Target, a bacterial carboxymuconolactone decarboxylase-like domain-containing protein: MQRFTEAVEAQGLERSLVELVKIRASQVNGCAYCIDMHVLDAEAYGESHQRMHALAAWRETPFFTARERAALAYAEAATRLDHDEIDATLAVAQDHFTEDELVRLAWVVAMINTWNRVAISARATPGHHTPRARS

Starting antibody Fv, numbered sequentially along each chain: VH: EVQLQQSGVELVRAGSSVKMSCKASGYNFTKRFMNWVKQRPGQGLEWIGYNDLKKDKVTYNEKFKGKTTLTVDKSSNTAYMQLRSLTSEDSAVYFCARGPKTLRFDIFLYWGQGTTLTVSS VL: DIQMTQIPSSLSASLGDRVSISCRASQDIKKHLNWYQQKPDGTIKLLIYFAKFLFSGVPSRFSGSGSGTDYSLTISNLEQEDIATYFCQQSRSKPLTFGGGTKLEIK

Folding the sequences together gives this model.
Amino acid sequence: MQRFTEAVEAQGLERSLVELVKIRASQVNGCAYCIDMHVLDAEAYGESHQRMHALAAWRETPFFTARERAALAYAEAATRLDHDEIDATLAVAQDHFTEDELVRLAWVVAMINTWNRVAISARATPGHHTPRARS
Amino acid sequence: EVQLQQSGVELVRAGSSVKMSCKASGYNFTKRFMNWVKQRPGQGLEWIGYNDLKKDKVTYNEKFKGKTTLTVDKSSNTAYMQLRSLTSEDSAVYFCARGPKTLRFDIFLYWGQGTTLTVSS
Amino acid sequence: DIQMTQIPSSLSASLGDRVSISCRASQDIKKHLNWYQQKPDGTIKLLIYFAKFLFSGVPSRFSGSGSGTDYSLTISNLEQEDIATYFCQQSRSKPLTFGGGTKLEIK
């Protein structure tokens, strides 16, 4: 169910951005299962190893666009559920995303956080994910 | 590519008034706040006020009430600031600066290049 | 009104240095603090919003920190293009107020 919903909602945002957001939220929560899955998915969509390896320190790099940086800032704030940082990062993100895109981004972050919690609680073992072929 | 293009240098006589412009592009003009900022040499930056283009309301810094009038022309995406009863203390560089959609975070995200006003006796 | 005090008013440093600029508010501004750079040609750009968030296009050698009344802007690995005047601005309450500025020069 949630996998179908995530796929539908991700069609309103570029797939590269969605996977970067999912990886970063999973890093913040320490979810190895979700990091493994979404790194493999991002690679299958053509994401570079340089950008994926730098993602944990994205602020320190010039590798991400203004739109990507706005999404990553929001994703970290929303994952930590820091209300003031959520509001501040959304205030800036409004120049990089339409209202509809911001709703979809919020759903992407909420859904990956849900999967992080399920996978961590279930003690899910990484290393078994096979990404679908790129379209 | 948000751009704020301000009108050119103004040289005006004391006692008169002046109206300067700030033309916006690259975003929806009616959904943001347009701020104005004064910079005198050695005085730093002073916030003058903003126009809330969504509600068609203006908020002024108390120091500038009566001195300034902030208006907009939505059809040309242009904000205006008029200064009246000019004195030498009004000689400064004036900036327009655009904030986000919300008043909770008054961040000047993008700035115009500034308009230099010189008031002569 | 919330007064913003910047220290120092001017700063001279060498290329590659790490420098910090202090900004103090007269009351708690709860991280509602922004940093701006004014180049010698007079143009102004946002650097940091909400105390610590880098705005788009700002090099990572800039960082912001602080809470309460005390905030700082740090520039690591100083470059020639960092010659500018730096201003903090509080957005906690109106009227919005700025620090007096810090002029940065290269030795």

The site is helical. Target A88, A91 and V92 form a nonpolar patch bordered by acidic D84, E85, D87 and D95, and the antibody meets it mainly through CDR-H3 and CDR-L2. All structures and binding changes here are computed, not measured.

## Variant 1

Problem: Claim: heavy-chain R32V/R98W/R104K improves on the starting design. Agree or disagree?

Solution: Disagree; predicted binding is far worse, with no reliable placement on the target. Heavy-chain R32 and R98 originally pair with target D95, and R104 with target D84 and D87. Removing two positive charges plausibly hurts, but no substitution is isolated.

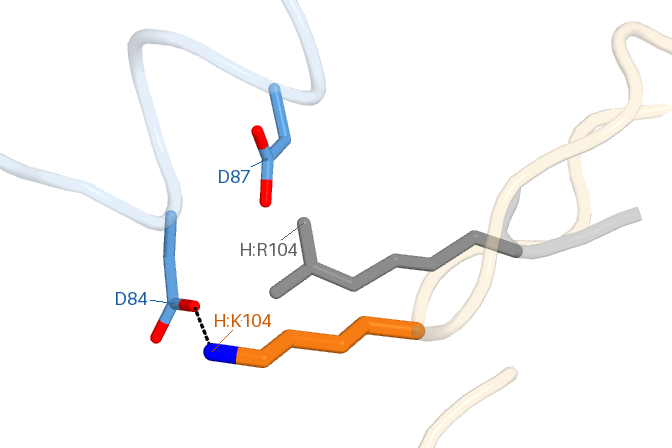
Heavy-chain R104K beside target D84 and D87, with the old side chain gray, the new one orange and target residues blue. Here and below, any dashes link polar atoms that lie close in one sampled model; the discussion ignores those that don't recur across predictions.

## Variant 2

Problem: Does heavy-chain F33I weaken the hold on the target?

Solution: No, the predicted hold is firmer, and I33 is carried forward. Neither side chain steadily touches the target, so the effect is presumably indirect. Light-chain H32, Y49 and F53 gain packing against target D84, A88 and R59 respectively, while heavy-chain R104 loses its salt bridge to target D84.

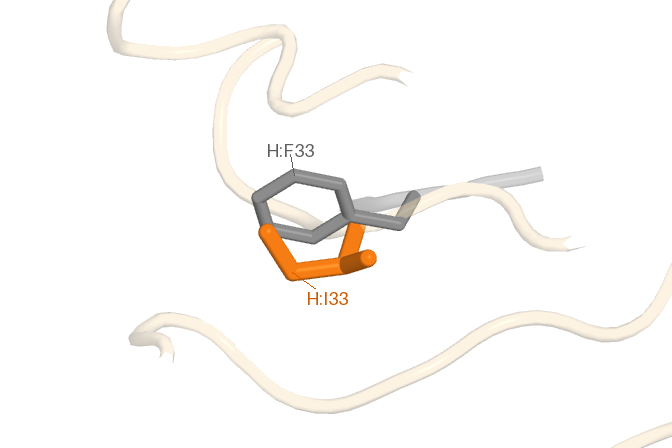
Heavy-chain F33I, with no target residue close enough to draw.

## Variant 3

Problem: Does heavy-chain L109R with light-chain F55W make the antibody stick better?

Solution: No, predicted binding is much worse, and the arrangement is uncertain. Heavy-chain L109 grazes target A91, V92 and D95, and light-chain F55 rests on target V92. Added charge or bulk may fit poorly beside this nonpolar patch.

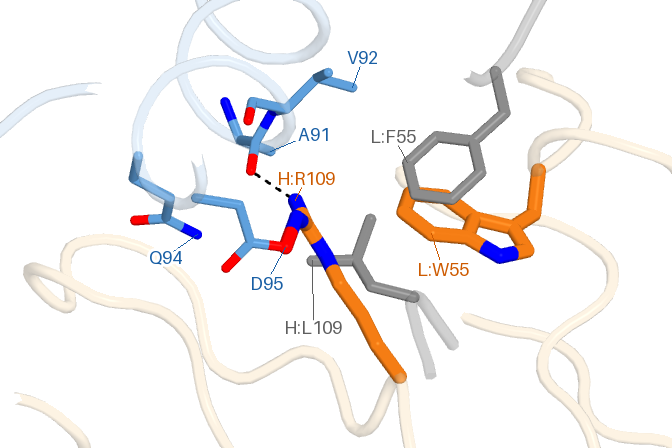
Heavy-chain L109R and light-chain F55W near target A91, V92, Q94 and D95.

## Variant 4

Problem: Is it correct that heavy-chain K101L with light-chain H32V outperforms the best design so far?

Solution: Incorrect; it is predicted to underperform. Heavy-chain L101 keeps the backbone hydrogen bond to target Q94 but loses lysine's packing and its salt bridge to target E99. Light-chain V32 lacks histidine's contact with target D84. Either loss could matter.

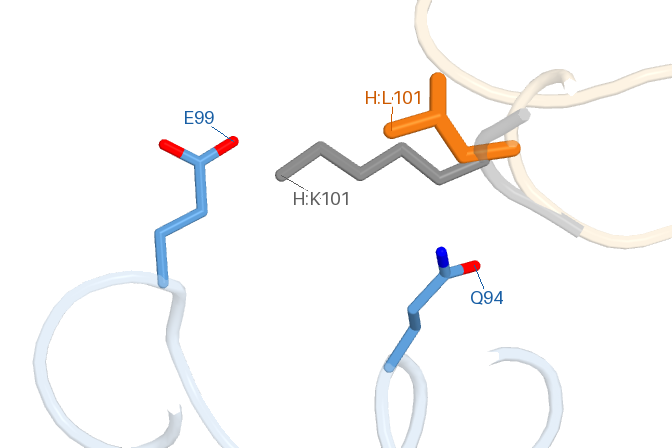
Heavy-chain K101L beside target Q94 and E99.

## Variant 5

Problem: Claim: heavy-chain L109F/Y110F with light-chain F50L beats the best design so far. Agree or disagree?

Solution: Disagree; predicted binding falls sharply, leaving no trustworthy pose. The original heavy-chain residues only brush the target, whereas light-chain F50 lies against target D84, E85 and A88. Losing that broad ring is a plausible but untested cause.

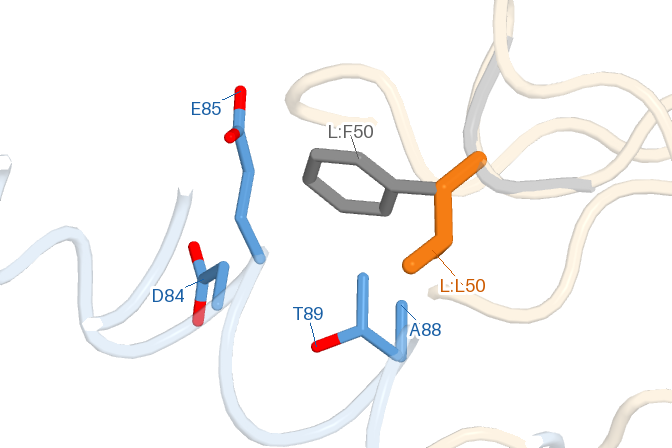
Light-chain F50L, laid onto the earlier design's pose, near target D84, E85, A88 and T89.

## Variant 6

Problem: Does heavy-chain R32Y with light-chain K30R/F53L loosen the hold?

Solution: No, the predicted hold strengthens, and all three are kept. Heavy-chain Y32 retains the hydrogen bond to the target Q94 backbone and replaces the salt bridge to target D95 with a hydrogen bond. Light-chain R30 forms a salt bridge to target D84 that lysine did not, perhaps through longer reach. Light-chain L53 gives up most of phenylalanine's packing, and heavy-chain K101 loses its pairing with target E99. Credit cannot be divided.

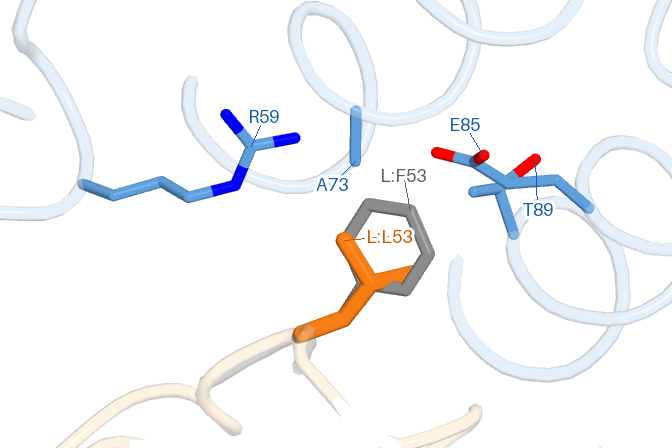
Light-chain F53L near target R59, A73, E85 and T89.

## Variant 7

Problem: Does heavy-chain Y32R with light-chain Y49T improve binding?

Solution: No, predicted binding is far worse, and the docking is unreliable. Heavy-chain R32 was tolerated in earlier designs, so suspicion falls on light-chain Y49, a framework residue covering target A88 and V92. Threonine may be too short to replace it.

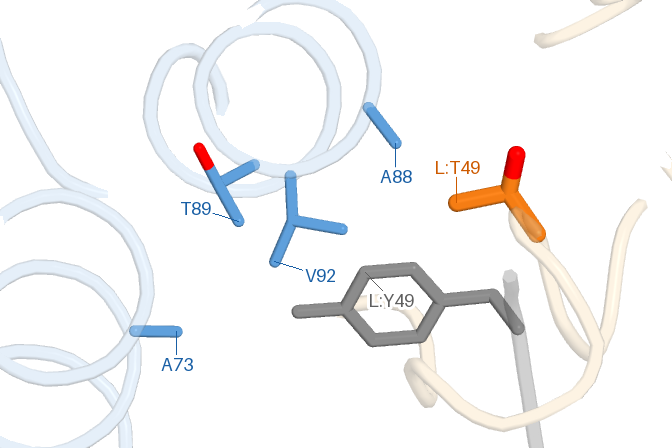
Light-chain Y49T near target A73, A88, T89 and V92.

## Variant 8

Problem: Is it correct that heavy-chain Y32R with light-chain L53N outperforms the best design so far?

Solution: Incorrect; predicted performance is on par, and neither is kept. Heavy-chain R32 trades tyrosine's hydrogen bonds for a salt bridge to target D95. Light-chain N53 replaces glancing contacts with a hydrogen bond to target R59. Both positions seem tolerant, though opposing effects could cancel.

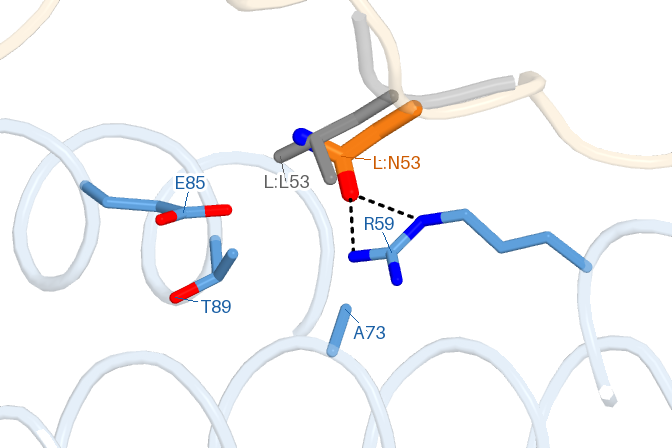
Light-chain L53N near target R59, A73, E85 and T89.

## Variant 9

Problem: Claim: heavy-chain F105H with light-chain F55L beats the best design so far. Agree or disagree?

Solution: Disagree; it is predicted to bind far worse. Heavy-chain F105 spans target D87, A88 and A91, while histidine contacts only A88. Light-chain L55 scarcely reaches target V92. Reduced nonpolar cover likely outweighs a new hydrogen bond from heavy-chain Y110 to target D95.

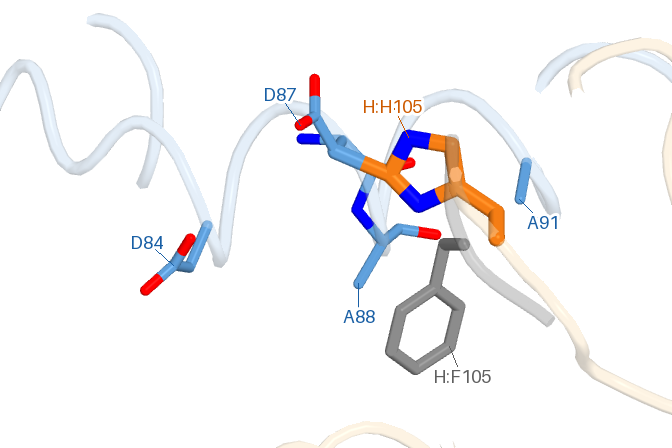
Heavy-chain F105H near target D84, D87, A88 and A91.

## Variant 10

Problem: Does heavy-chain K101L/R104K reduce the hold?

Solution: Yes, the predicted hold is greatly reduced. Heavy-chain K104 still pairs with target D87 but lacks arginine's packing, and L101 loses the backbone hydrogen bond to target Q94. Heavy-chain Y32 also loses its bond to target D95. Preserving charge at heavy-chain 104 is not enough in this combination.

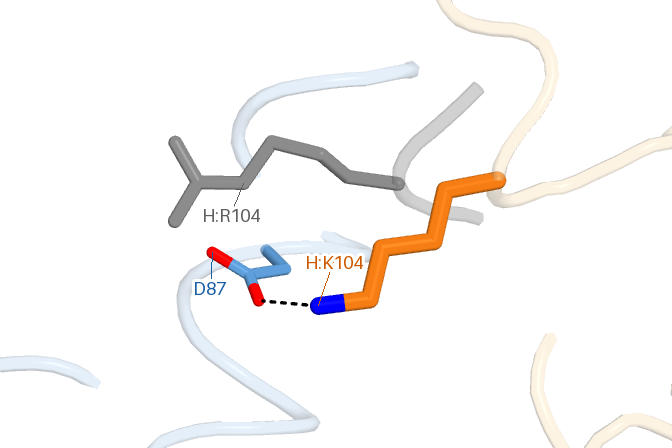
Heavy-chain R104K beside target D87.

## Variant 11

Problem: Does light-chain Y49G make the antibody stick better?

Solution: No, predicted binding is much worse. Glycine abandons tyrosine's packing on target A88 and V92. Heavy-chain F105 also leaves target A91, and light-chain K52 loses its salt bridge to target E85. This lone substitution suggests the ring supports neighbouring contacts as well as its own.

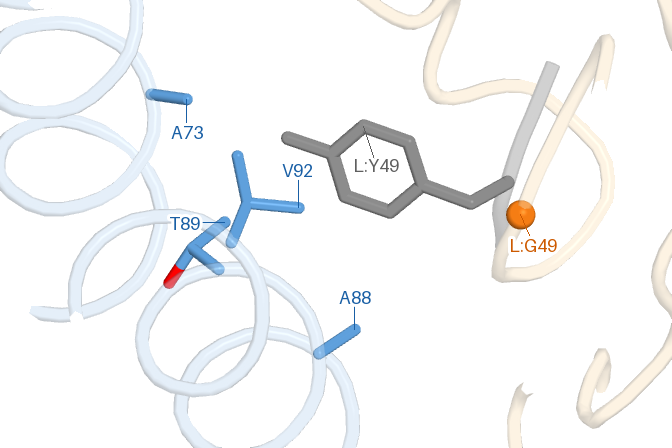
Light-chain Y49G near target A73, A88, T89 and V92.

## Variant 12

Problem: Is it correct that heavy-chain R98L with light-chain Y49L outperforms the best design so far?

Solution: Incorrect; it is predicted to fall far short, with no dependable pose. Leucine can supply neither the heavy-chain salt bridge to target D95 nor the flat light-chain ring over target A88 and V92. Either could explain the drop.

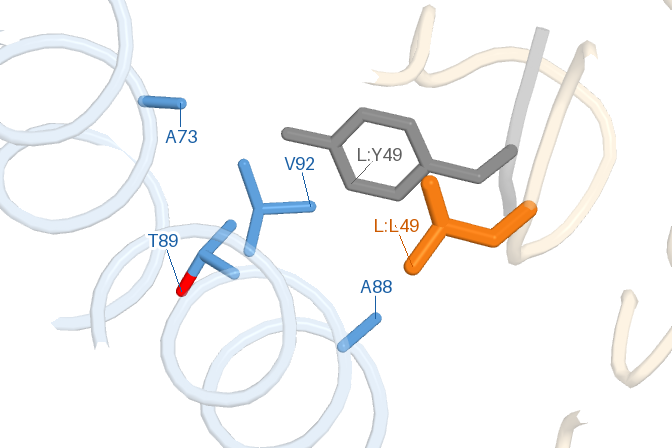
Light-chain Y49L near target A73, A88, T89 and V92.

## Variant 13

Problem: Claim: heavy-chain P100I with light-chain F50R beats the best design so far. Agree or disagree?

Solution: Disagree; predicted binding is far worse, and the geometry is unresolved. Heavy-chain P100 sits against target A91 and may brace CDR-H3. Arginine at light-chain 50 looks suited to target D84 and E85, but may not replace the ring's packing.

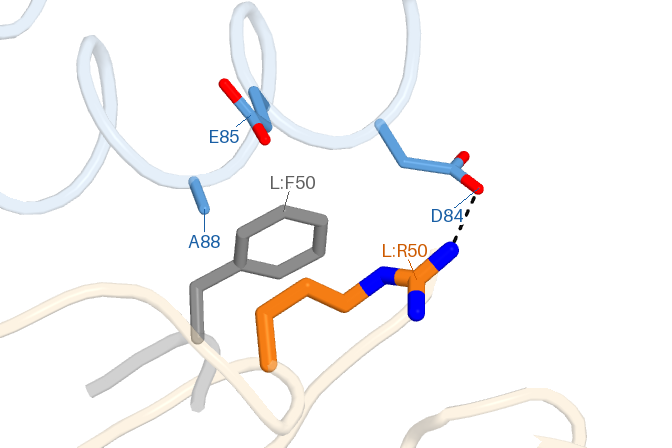
Light-chain F50R near target D84, E85 and A88.

## Variant 14

Problem: Does heavy-chain P100K with light-chain Y49L weaken the hold?

Solution: Yes, the predicted hold weakens greatly, and no convincing complex emerges. Both original residues cover the nonpolar patch, proline at target A91 and tyrosine at target A88 and V92. Lysine's charge or the missing ring could be responsible.

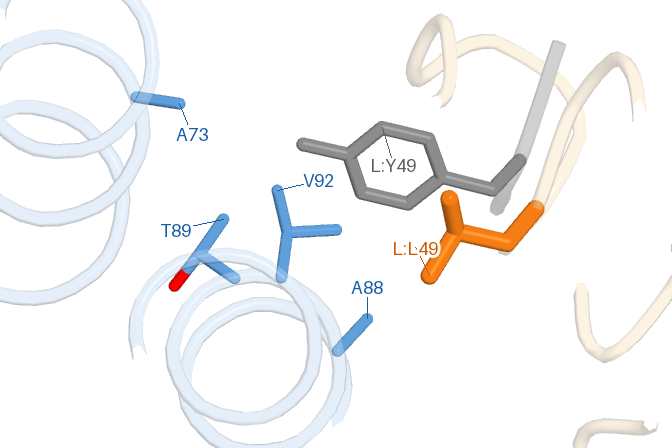
Light-chain Y49L beside target A73, A88, T89 and V92.

## Variant 15

Problem: Does heavy-chain R104Q improve binding?

Solution: No, predicted binding drops steeply. Shorter, neutral glutamine only grazes target D87, losing arginine's salt bridge and packing. Heavy-chain K101 also loses its backbone bond to target Q94, and light-chain H32 leaves target D84. Together with the lysine variants, this suggests that arginine's charge and shape both matter.

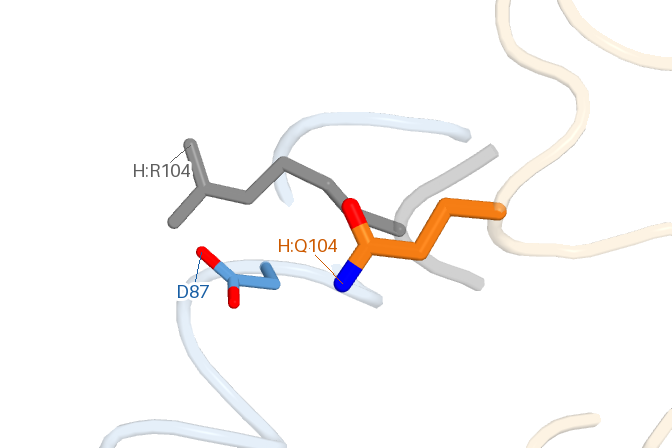
Heavy-chain R104Q beside target D87.

## Variant 16

Problem: Is it correct that heavy-chain K101Q with light-chain K52Y outperforms the best design so far?

Solution: Correct; it is predicted to bind better, and both are kept. Heavy-chain Q101 preserves lysine's backbone bond and packing with target Q94. Light-chain Y52 exchanges a salt bridge to target E85 for a hydrogen bond and packs against target E85 and R59. That broader contact may explain the gain, although neither substitution is tested alone.

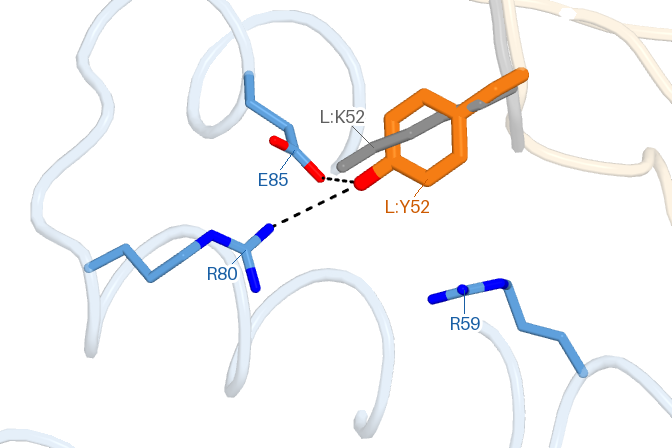
Light-chain K52Y near target R59, R80 and E85.

## Variant 17

Problem: Claim: heavy-chain R98S with light-chain Y52G beats the best design so far. Agree or disagree?

Solution: Disagree; predicted binding is far worse. Serine loses the salt bridge to target D95, and glycine loses the contacts with target R59 and E85. Heavy-chain L109 and Y110 gain contacts with target D95, apparently too little to compensate.

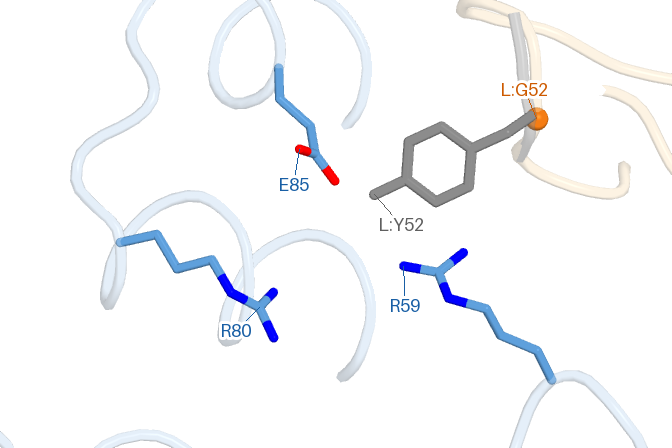
Light-chain Y52G near target R59, R80 and E85.

## The resulting design

Variant 16 is the overall best, carrying heavy-chain R32Y/F33I/K101Q and light-chain K30R/K52Y/F53L. It is predicted to bind far better than the start, with a confidently modelled interface.

Final sequence: VH: EVQLQQSGVELVRAGSSVKMSCKASGYNFTKYIMNWVKQRPGQGLEWIGYNDLKKDKVTYNEKFKGKTTLTVDKSSNTAYMQLRSLTSEDSAVYFCARGPQTLRFDIFLYWGQGTTLTVSS VL: DIQMTQIPSSLSASLGDRVSISCRASQDIRKHLNWYQQKPDGTIKLLIYFAYLLFSGVPSRFSGSGSGTDYSLTISNLEQEDIATYFCQQSRSKPLTFGGGTKLEIK

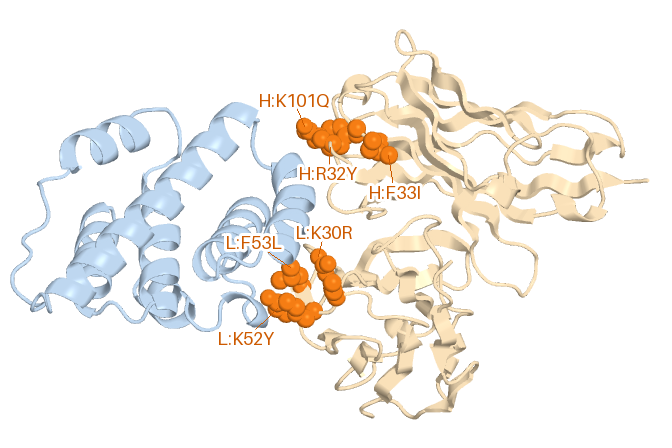
The final complex, with the target pale blue, the antibody pale orange and side chains that differ from the start as orange spheres.

The predictions favor rings over the nonpolar patch and polar partners around its acidic rim. Light-chain Y49 and heavy-chain R104 have the clearest support, since replacing either alone costs heavily. Evidence from combined substitutions also favors keeping light-chain F50 and F55, heavy-chain P100 and F105, and heavy-chain R98 opposite target D95.

At the edges, the favored design has light-chain R30 and H32 against target D84, light-chain Y52 against target R59 and E85, and heavy-chain Q101 against target Q94. Heavy-chain 32 appears to accept tyrosine or arginine, light-chain 53 is permissive, and heavy-chain I33 seems to help indirectly.

The predictions argue against shrinking the central aromatics, replacing heavy-chain R98 or R104, or adding positive charge at the expense of packing merely because the site is acidic.